# Tuning a minibinder against a Lysobacter DUF4019 protein

The target is a DUF4019 domain-containing protein from Lysobacter, and the sequence used here may cover just one domain of it.

Target sequence: MPGMNISHDAVPHVAALIRAAFRLLEEIDNGRMLDIWERASESARRMVPPQEVATAIVPFRESQGALVSRDWVGARRDPAEPQYLRLTFQSRFAGWVGEEMVTLEQEADGIWRLAGYGVLPADALDA

The binding site is a stretch of beta sheet flanked by helices. Our 63-residue minibinder lays its first strand alongside a target strand and rests a helix on the neighbouring surface.

Starting binder: MRKRRRRYRLLLGGISDEEFEEMLERIRRIAEELSKRGKVTVTIRKLGPNIYFIEIELEEDED

Predicted structure:
Amino acid sequence: MPGMNISHDAVPHVAALIRAAFRLLEEIDNGRMLDIWERASESARRMVPPQEVATAIVPFRESQGALVSRDWVGARRDPAEPQYLRLTFQSRFAGWVGEEMVTLEQEADGIWRLAGYGVLPADALDA
Amino acid sequence: MRKRRRRYRLLLGGISDEEFEEMLERIRRIAEELSKRGKVTVTIRKLGPNIYFIEIELEEDED
Repeated sequence: MPGMNISHDAVPHVAALIRAAFRLLEEIDNGRMLDIWERASESARRMVPPQEVATAIVPFRESQGALVSRDWVGARRDPAEPQYLRLTFQSRFAGWVGEEMVTLEQEADGIWRLAGYGVLPADALDA
Repeated sequence: MRKRRRRYRLLLGGISDEEFEEMLERIRRIAEELSKRGKVTVTIRKLGPNIYFIEIELEEDED
């Protein structure tokens, strides 16, 4: 399982979480961000109501254009907040490259749910 | 003379205040690089204890 030991004492079964994040990203690519947000973590949904997702994230993702390729490049988990895992991808869209970030939150039932999404420009950071 | 706007948005969950300070420095550097190409606007909203919304907008001439 590639990349499973990138951070010692990180989230167990990180490979499964990476695969889950790829599935979430596929849904986002297909315009289903609102559908998956209904199953986001409770805290994320409370802080970011569907109206804000519809206004801020859905049109933004649509404006990025079609995905060309996506590679997982990193995972970060702060031991002080172990319920969160931030997964980072290098994502190539038509005409530009972005750093996509997916945050997962493990809720009290033990299930990891979506808690954040976004893209920063990768090409603007040469140095 | 036409203007083109590019927006980059990040709903950043699960981030401590300390990690967010690191992200702010990264965002400042991104904005500095983009400002070489046009007008840059950065908007940051703290939505809760561990969640932020960030937008970077670049407005540039198409030609």

All structures and binding outcomes here are computed, and none has been measured. Each round makes one mutation in the parent, the best design up to that point.

## Round 1: Gly14 to Arg

Can I order Gly14 to Arg without worrying about losing binding?

Result: No, predicted binding drops. The binder's Gly14 sits in the loop after the first strand, just grazing the target's Tyr84, Arg86 and Thr103. With arginine there, the complex cannot be modelled confidently. Glycine may supply a backbone shape or close fit that other residues struggle to match. The parent stays.

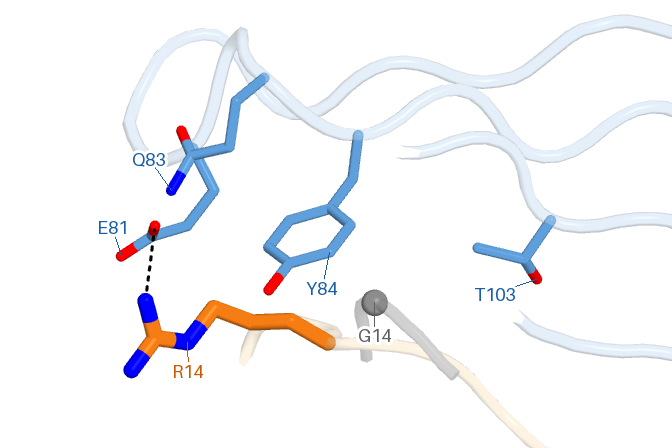
Gly14 to Arg near the target's Glu81, Tyr84 and Thr103, with the old side chain gray, the new one orange and target residues blue. These views use one predicted model apiece and draw its polar contacts as dashes; the text follows the consensus of the predictions, so the two can differ.

## Round 2: Leu11 to Gln

Would Leu11 to Gln compromise the binder's hold on the target?

Result: Yes, the predicted hold weakens. On the first strand, Leu11 lies against the target's Trp37 and Val48 and forms a backbone hydrogen bond with Tyr117. Glutamine leaves no reliable binding arrangement, probably because a polar amide suits this greasy patch poorly. Leucine is kept.

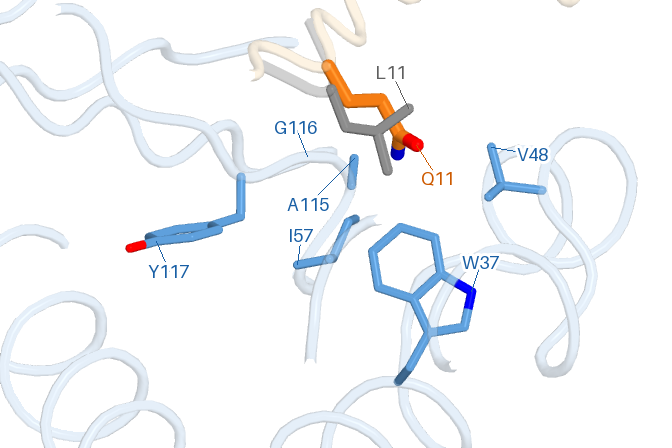
Leu11 to Gln beside the target's Trp37, Val48 and Tyr117.

## Round 3: Tyr8 to Trp

Is binding diminished in the Tyr8 to Trp variant?

Result: No, it is predicted to be enhanced. Tyr8, also on the first strand, rests on the target's Trp96 and Pro121. Tryptophan keeps both and reaches Leu120 too, so its broader ring system seems to cover this hydrophobic surface better. Elsewhere, the binder's Asn50 meets the target's Tyr84. This design becomes the parent.

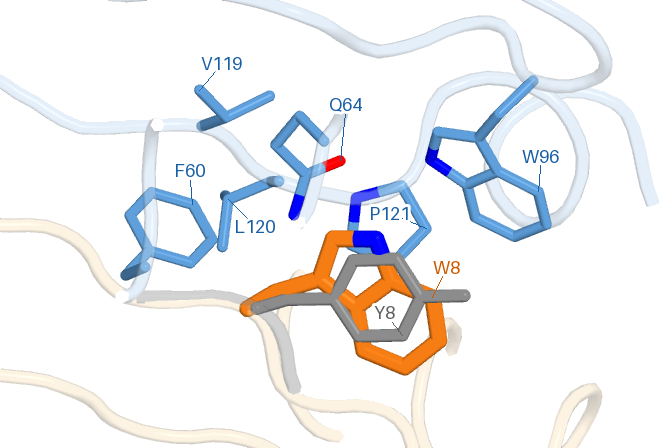
Tyr8 to Trp among the target's Trp96, Leu120 and Pro121.

## Round 4: Leu10 to Tyr

Is Leu10 to Tyr a good idea or a bad one for binding?

Result: A bad idea, as computed affinity falls. Leu10 points from the first strand toward the target's Met101, Gly118 and Leu120. Tyrosine trades Leu120 for Tyr117. The binder's Pro49 gains contact with the target's Met47, but its Leu12 leaves Arg86. The rigid ring may fit less comfortably, and leucine stays.

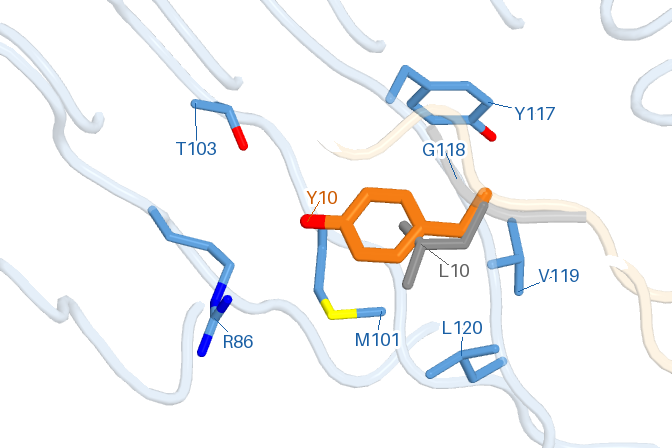
Leu10 to Tyr with the target's Met101, Tyr117, Gly118 and Leu120.

## Round 5: Arg26 to Val

Does Arg26 to Val compromise recognition of the target?

Result: No, predicted recognition is about the same. Arg26, on the binder's helix, forms a salt bridge with the target's Glu99. Valine makes no lasting contact, while the binder's Pro49 settles against the target's Met47. The bridge apparently adds little net benefit, as is common for charge pairs near water. With no clear gain, the parent keeps arginine.

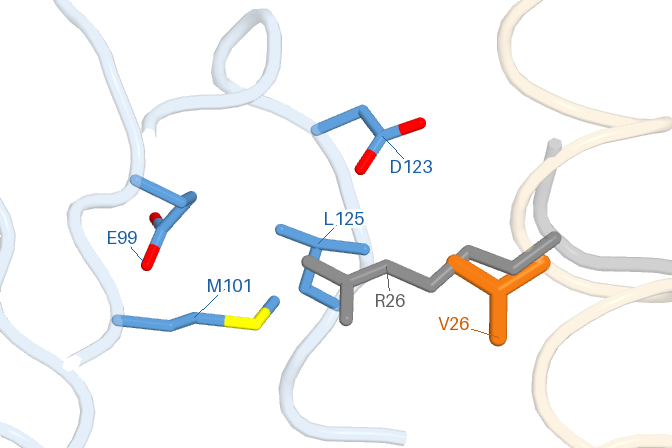
Arg26 to Val near the target's Glu99, Met101 and Asp123.

## Round 6: Gly14 to Leu

Does Gly14 to Leu raise binding?

Result: It doesn't; predicted binding falls sharply. Glycine's light touch on the target's Tyr84, Arg86 and Thr103 gives way to a complex too uncertain to interpret. A hydrophobic side chain now joins a charged one in faring poorly, which suggests that the loop depends on glycine itself. The mutation is dropped.

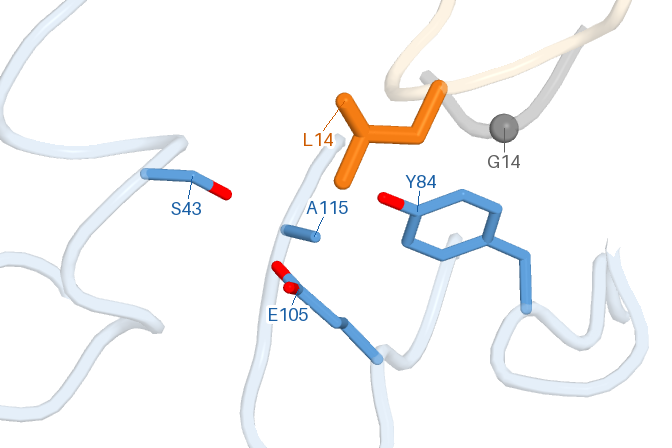
Gly14 to Leu near the target's Tyr84, Glu105 and Ala115.

## Round 7: Gly48 to Gln

Can I order Gly48 to Gln and expect to keep binding?

Result: No, binding is expected to drop steeply. The binder's Gly48, on its second strand, only brushes the target's Met47, and the glutamine variant has no dependable bound structure. So faint a contact doesn't explain the loss, though the strand may need glycine's flexibility as it approaches a turn. Glycine stays.

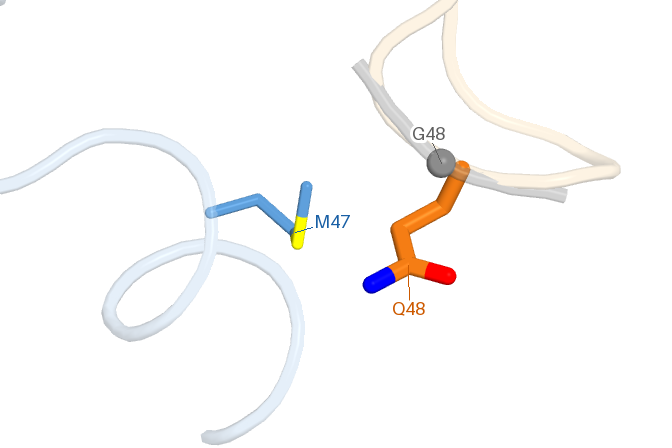
Gly48 to Gln beside the target's Met47.

## Round 8: Arg9 to Phe

Would Arg9 to Phe loosen the binder's hold?

Result: Yes, the modelled hold is weaker. From the first strand, Arg9 lies against the target's Ala56 and Phe60, hydrogen bonds to the Ala56 backbone, and pairs its own backbone with Val119. Phenylalanine keeps Phe60 and Val119 but loses Ala56 entirely.

Elsewhere, the binder's Leu10 gains Val119 and its Arg45 bridges to Glu52, while its Leu12 leaves Arg86. A stiff ring may nestle against the target helix less well than a flexible chain. The parent is unchanged.

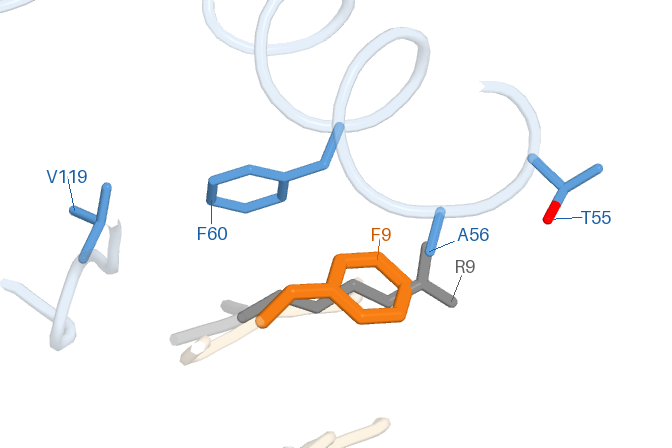
Arg9 to Phe with the target's Ala56, Phe60 and Val119.

## Round 9: Arg6 to Phe

Is binding diminished in the Arg6 to Phe variant?

Result: Yes, it is predicted to be diminished. Arg6, early in the first strand, hardly reaches the target's Trp96, and phenylalanine finds no consistent partner. The contacts offer little explanation for the decline. Arginine is retained.

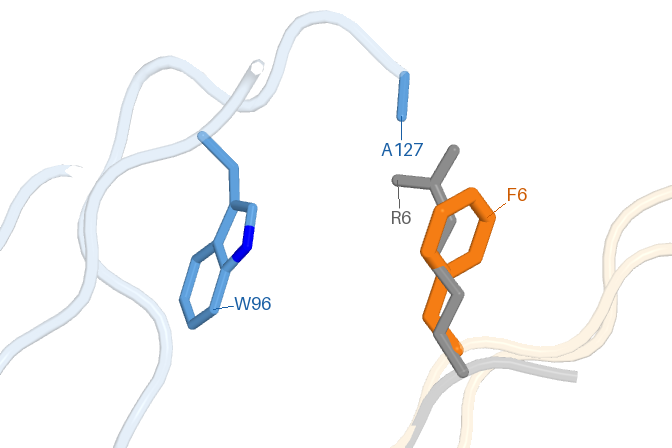
Arg6 to Phe near the target's Trp96 and Ala127.

## Round 10: Gly14 to Ala

How about Gly14 to Ala: good or bad for binding?

Result: Bad, with a large drop in predicted binding. Adding just a methyl group where glycine skims the target's Tyr84, Arg86 and Thr103 leaves no trustworthy complex. Since alanine fares no better than the much larger arginine, backbone geometry is a likelier cause than bulk alone. The parent keeps Gly14.

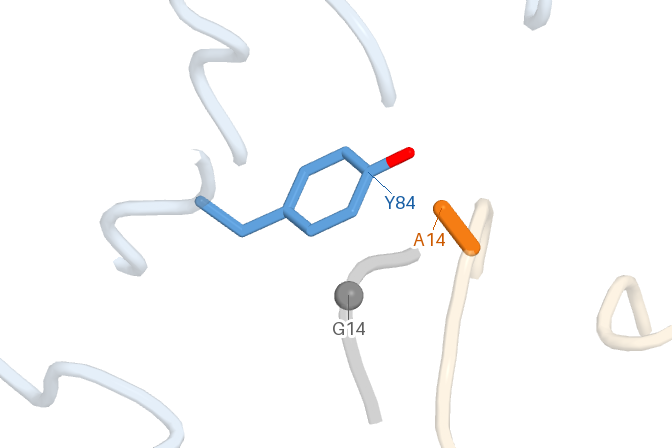
Gly14 to Ala beside the target's Tyr84.

## Round 11: Trp8 to Leu

Does Trp8 to Leu compromise recognition of the target?

Result: Yes, predicted recognition suffers badly. Trp8 spans the target's Trp96, Leu120 and Pro121, whereas the leucine variant cannot be placed with confidence. Leucine is hydrophobic too, so the site probably calls for a broad, flat ring as well. Tryptophan stays.

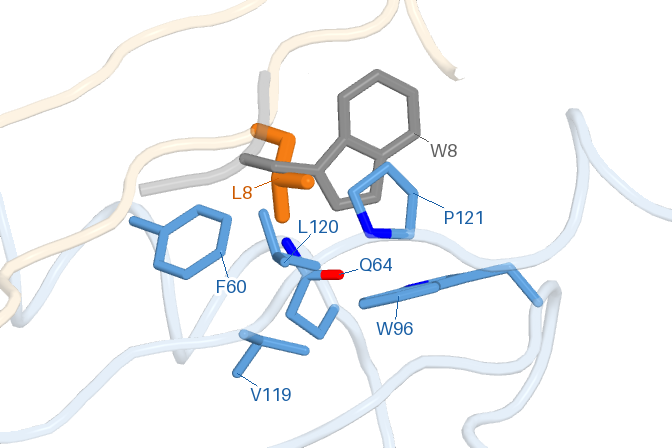
Trp8 to Leu among the target's Trp96, Leu120 and Pro121.

## Round 12: Leu12 to Trp

Does Leu12 to Trp raise binding?

Result: It doesn't; it lowers computed binding. Both residues lean from the first strand onto the target's Arg86. With tryptophan, the binder's Met23 gains the target's Leu120, but its Ile30 loses that residue and its Asn50 loses Tyr84. The bulky ring may shift the binder without earning a new partner of its own. Leucine is kept.

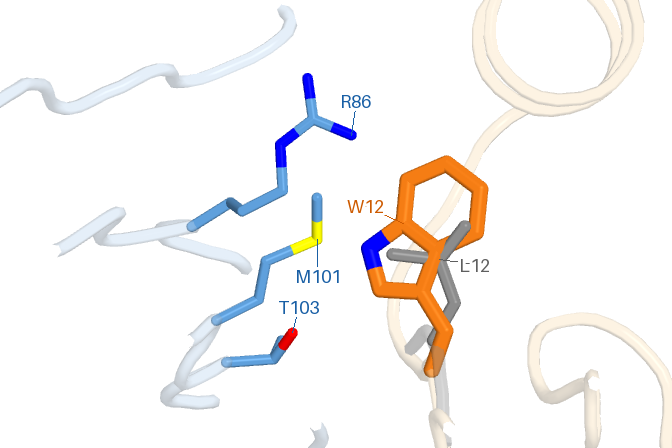
Leu12 to Trp with the target's Arg86, Met101 and Thr103.

## Round 13: Glu33 to Arg

Can I order Glu33 to Arg without worrying about losing binding?

Result: Yes, predicted binding improves. Glu33, on the binder's helix, has no stable target contact. Arginine forms salt bridges with the target's Asp123 and Asp126 and a hydrogen bond to the Ala122 backbone, although the binder's Asn50 leaves Tyr84. Replacing a negative charge with a positive one plausibly suits this acidic end of the target. This is the new parent.

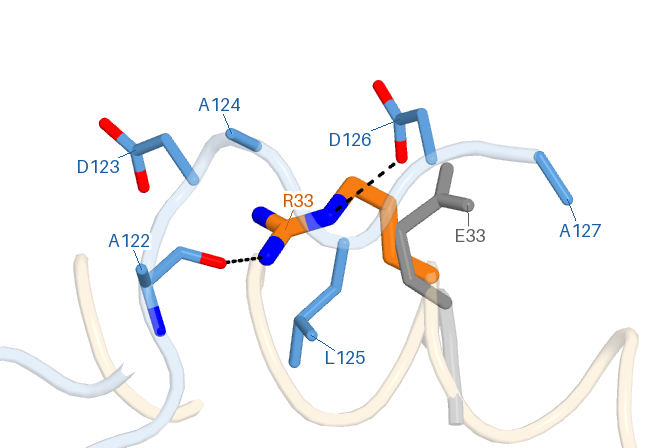
Glu33 to Arg facing the target's Ala122, Asp123 and Asp126.

## Round 14: Trp8 to Ala

Would Trp8 to Ala compromise the binder's hold?

Result: Yes, the hold is predicted to weaken greatly. In this parent, Trp8 touches the target's Trp96, Val119, Leu120 and Pro121. Alanine yields no convincing bound structure, presumably because a methyl group leaves most of that surface uncovered. The mutation is discarded.

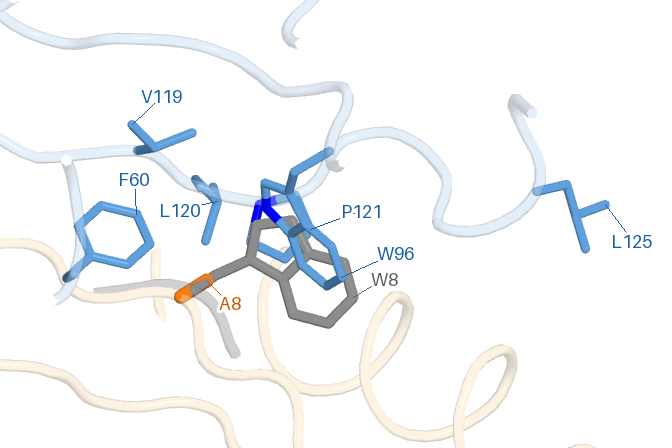
Trp8 to Ala among the target's Trp96, Val119, Leu120 and Pro121.

## Round 15: Leu12 to Phe

Is binding diminished in the Leu12 to Phe variant?

Result: Yes, modelled binding is much diminished. Leu12 makes only glancing contact with the target's Arg86 in this parent. Phenylalanine presses on both Arg86 and Met101, but the binder's Gly13 loses its backbone hydrogen bond to Thr103. As with tryptophan, a ring here may disturb the surrounding fit, so extra contact need not help. Leucine stays.

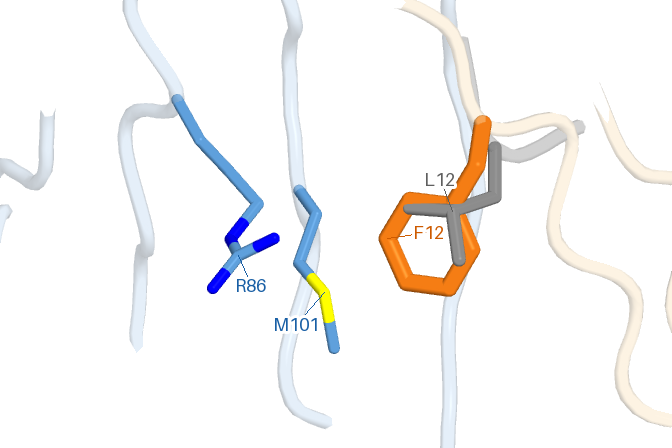
Leu12 to Phe against the target's Arg86 and Met101.

## Round 16: Gly13 to Pro

Is Gly13 to Pro a good idea or a bad one for binding?

Result: A good idea, as predicted affinity rises substantially. At the end of the first strand, Gly13 makes a backbone hydrogen bond to the target's Thr103. Proline gives that up and fits its ring against Tyr84, Thr103, Ala115 and Gly116. The binder's Ser16 also gains a backbone hydrogen bond to the target's Asp78, and its Glu19 comes to rest on the same residue.

Proline probably fills space that glycine leaves empty, and it may also stiffen the backbone in a useful shape. This design becomes the parent.

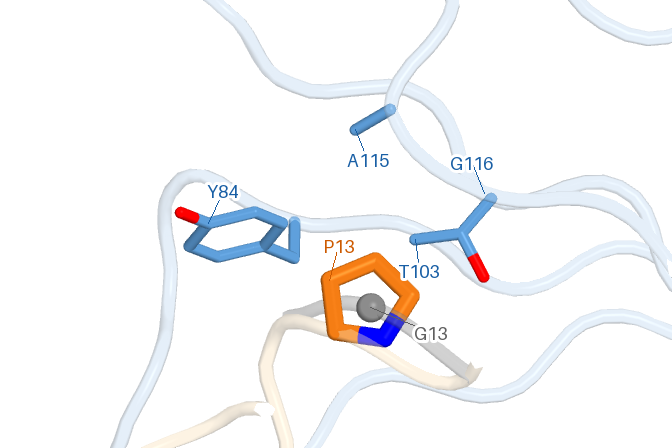
Gly13 to Pro among the target's Tyr84, Thr103, Ala115 and Gly116.

## Round 17: Trp8 to Leu

With Pro13 and Arg33 in place, does Trp8 to Leu compromise recognition?

Result: Yes, predicted recognition is severely compromised. Tryptophan covers the target's Trp96, Val119, Leu120 and Pro121, and leucine again leaves the bound arrangement uncertain. The gains elsewhere apparently cannot replace this aromatic anchor, so Trp8 remains.

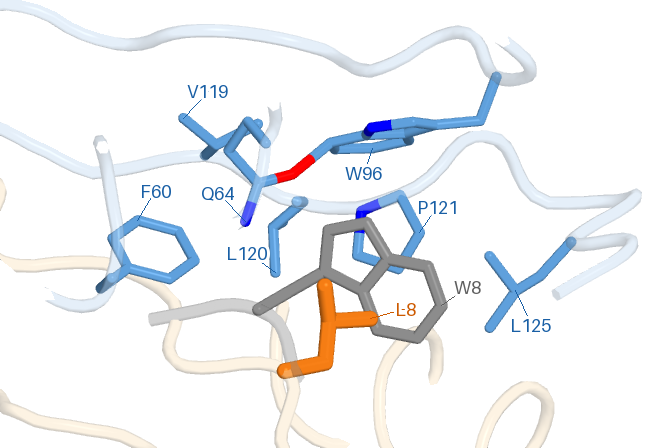
Trp8 to Leu with the target's Trp96, Val119, Leu120 and Pro121.

## Round 18: Arg9 to Leu

Does Arg9 to Leu raise binding?

Result: It doesn't; predicted binding is roughly flat. Leucine loses arginine's hydrogen bond to the target's Ala56 but still lies against Ala56 and Phe60 and keeps the backbone pairing with Val119. The binder's Leu34 also picks up the target's Leu125. Set beside the phenylalanine result, this suggests that packing on Ala56 matters more than the hydrogen bond or the charge. The parent keeps arginine.

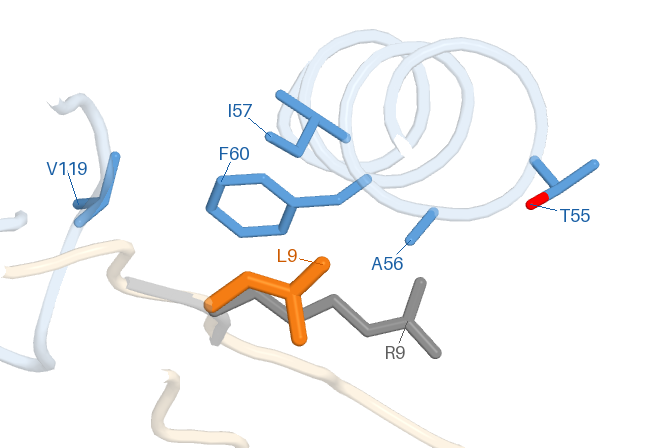
Arg9 to Leu with the target's Ala56, Phe60 and Val119.

## The final design

The best design comes from round 16 and carries Tyr8 to Trp, Gly13 to Pro and Glu33 to Arg. Its interface is modelled with confidence, and its predicted binding is far better than the starting design's.

Final binder: MRKRRRRWRLLLPGISDEEFEEMLERIRRIAERLSKRGKVTVTIRKLGPNIYFIEIELEEDED

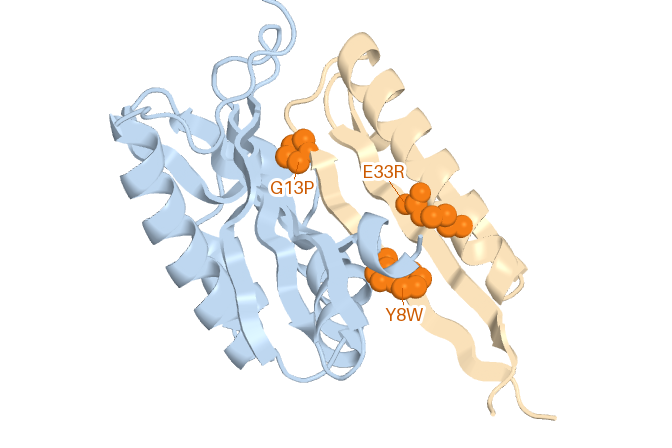
The whole final complex, with the target pale blue, the binder pale orange and the side chains that differ from the start as orange spheres.

## What this target wants from a binder

The predictions favor an interface carried by the binder's first strand, paired with the target's Tyr117 and Val119. Binder position 8 wants a large aromatic, with tryptophan the best tried, over the target's Trp96 and Val119 to Pro121. Position 13 favors proline against Tyr84, Thr103, Ala115 and Gly116. Between them, leucine suits positions 10, 11 and 12, while position 9 accepts arginine or leucine lying against the target's Ala56 and Phe60.

On the binder's helix, arginine is preferred to glutamate at position 33, near the target's acidic end. Its exact partners are less certain, since in the final model it simply rests on Asp123. The salt bridge from position 26 appears dispensable.

The predictions argue against shrinking position 8, putting polar glutamine at 11, or adding aromatic rings at 6, 9, 10 or 12. They also favor leaving the binder's Gly14 and Gly48 alone: both make little contact, yet every replacement tried lowers predicted binding.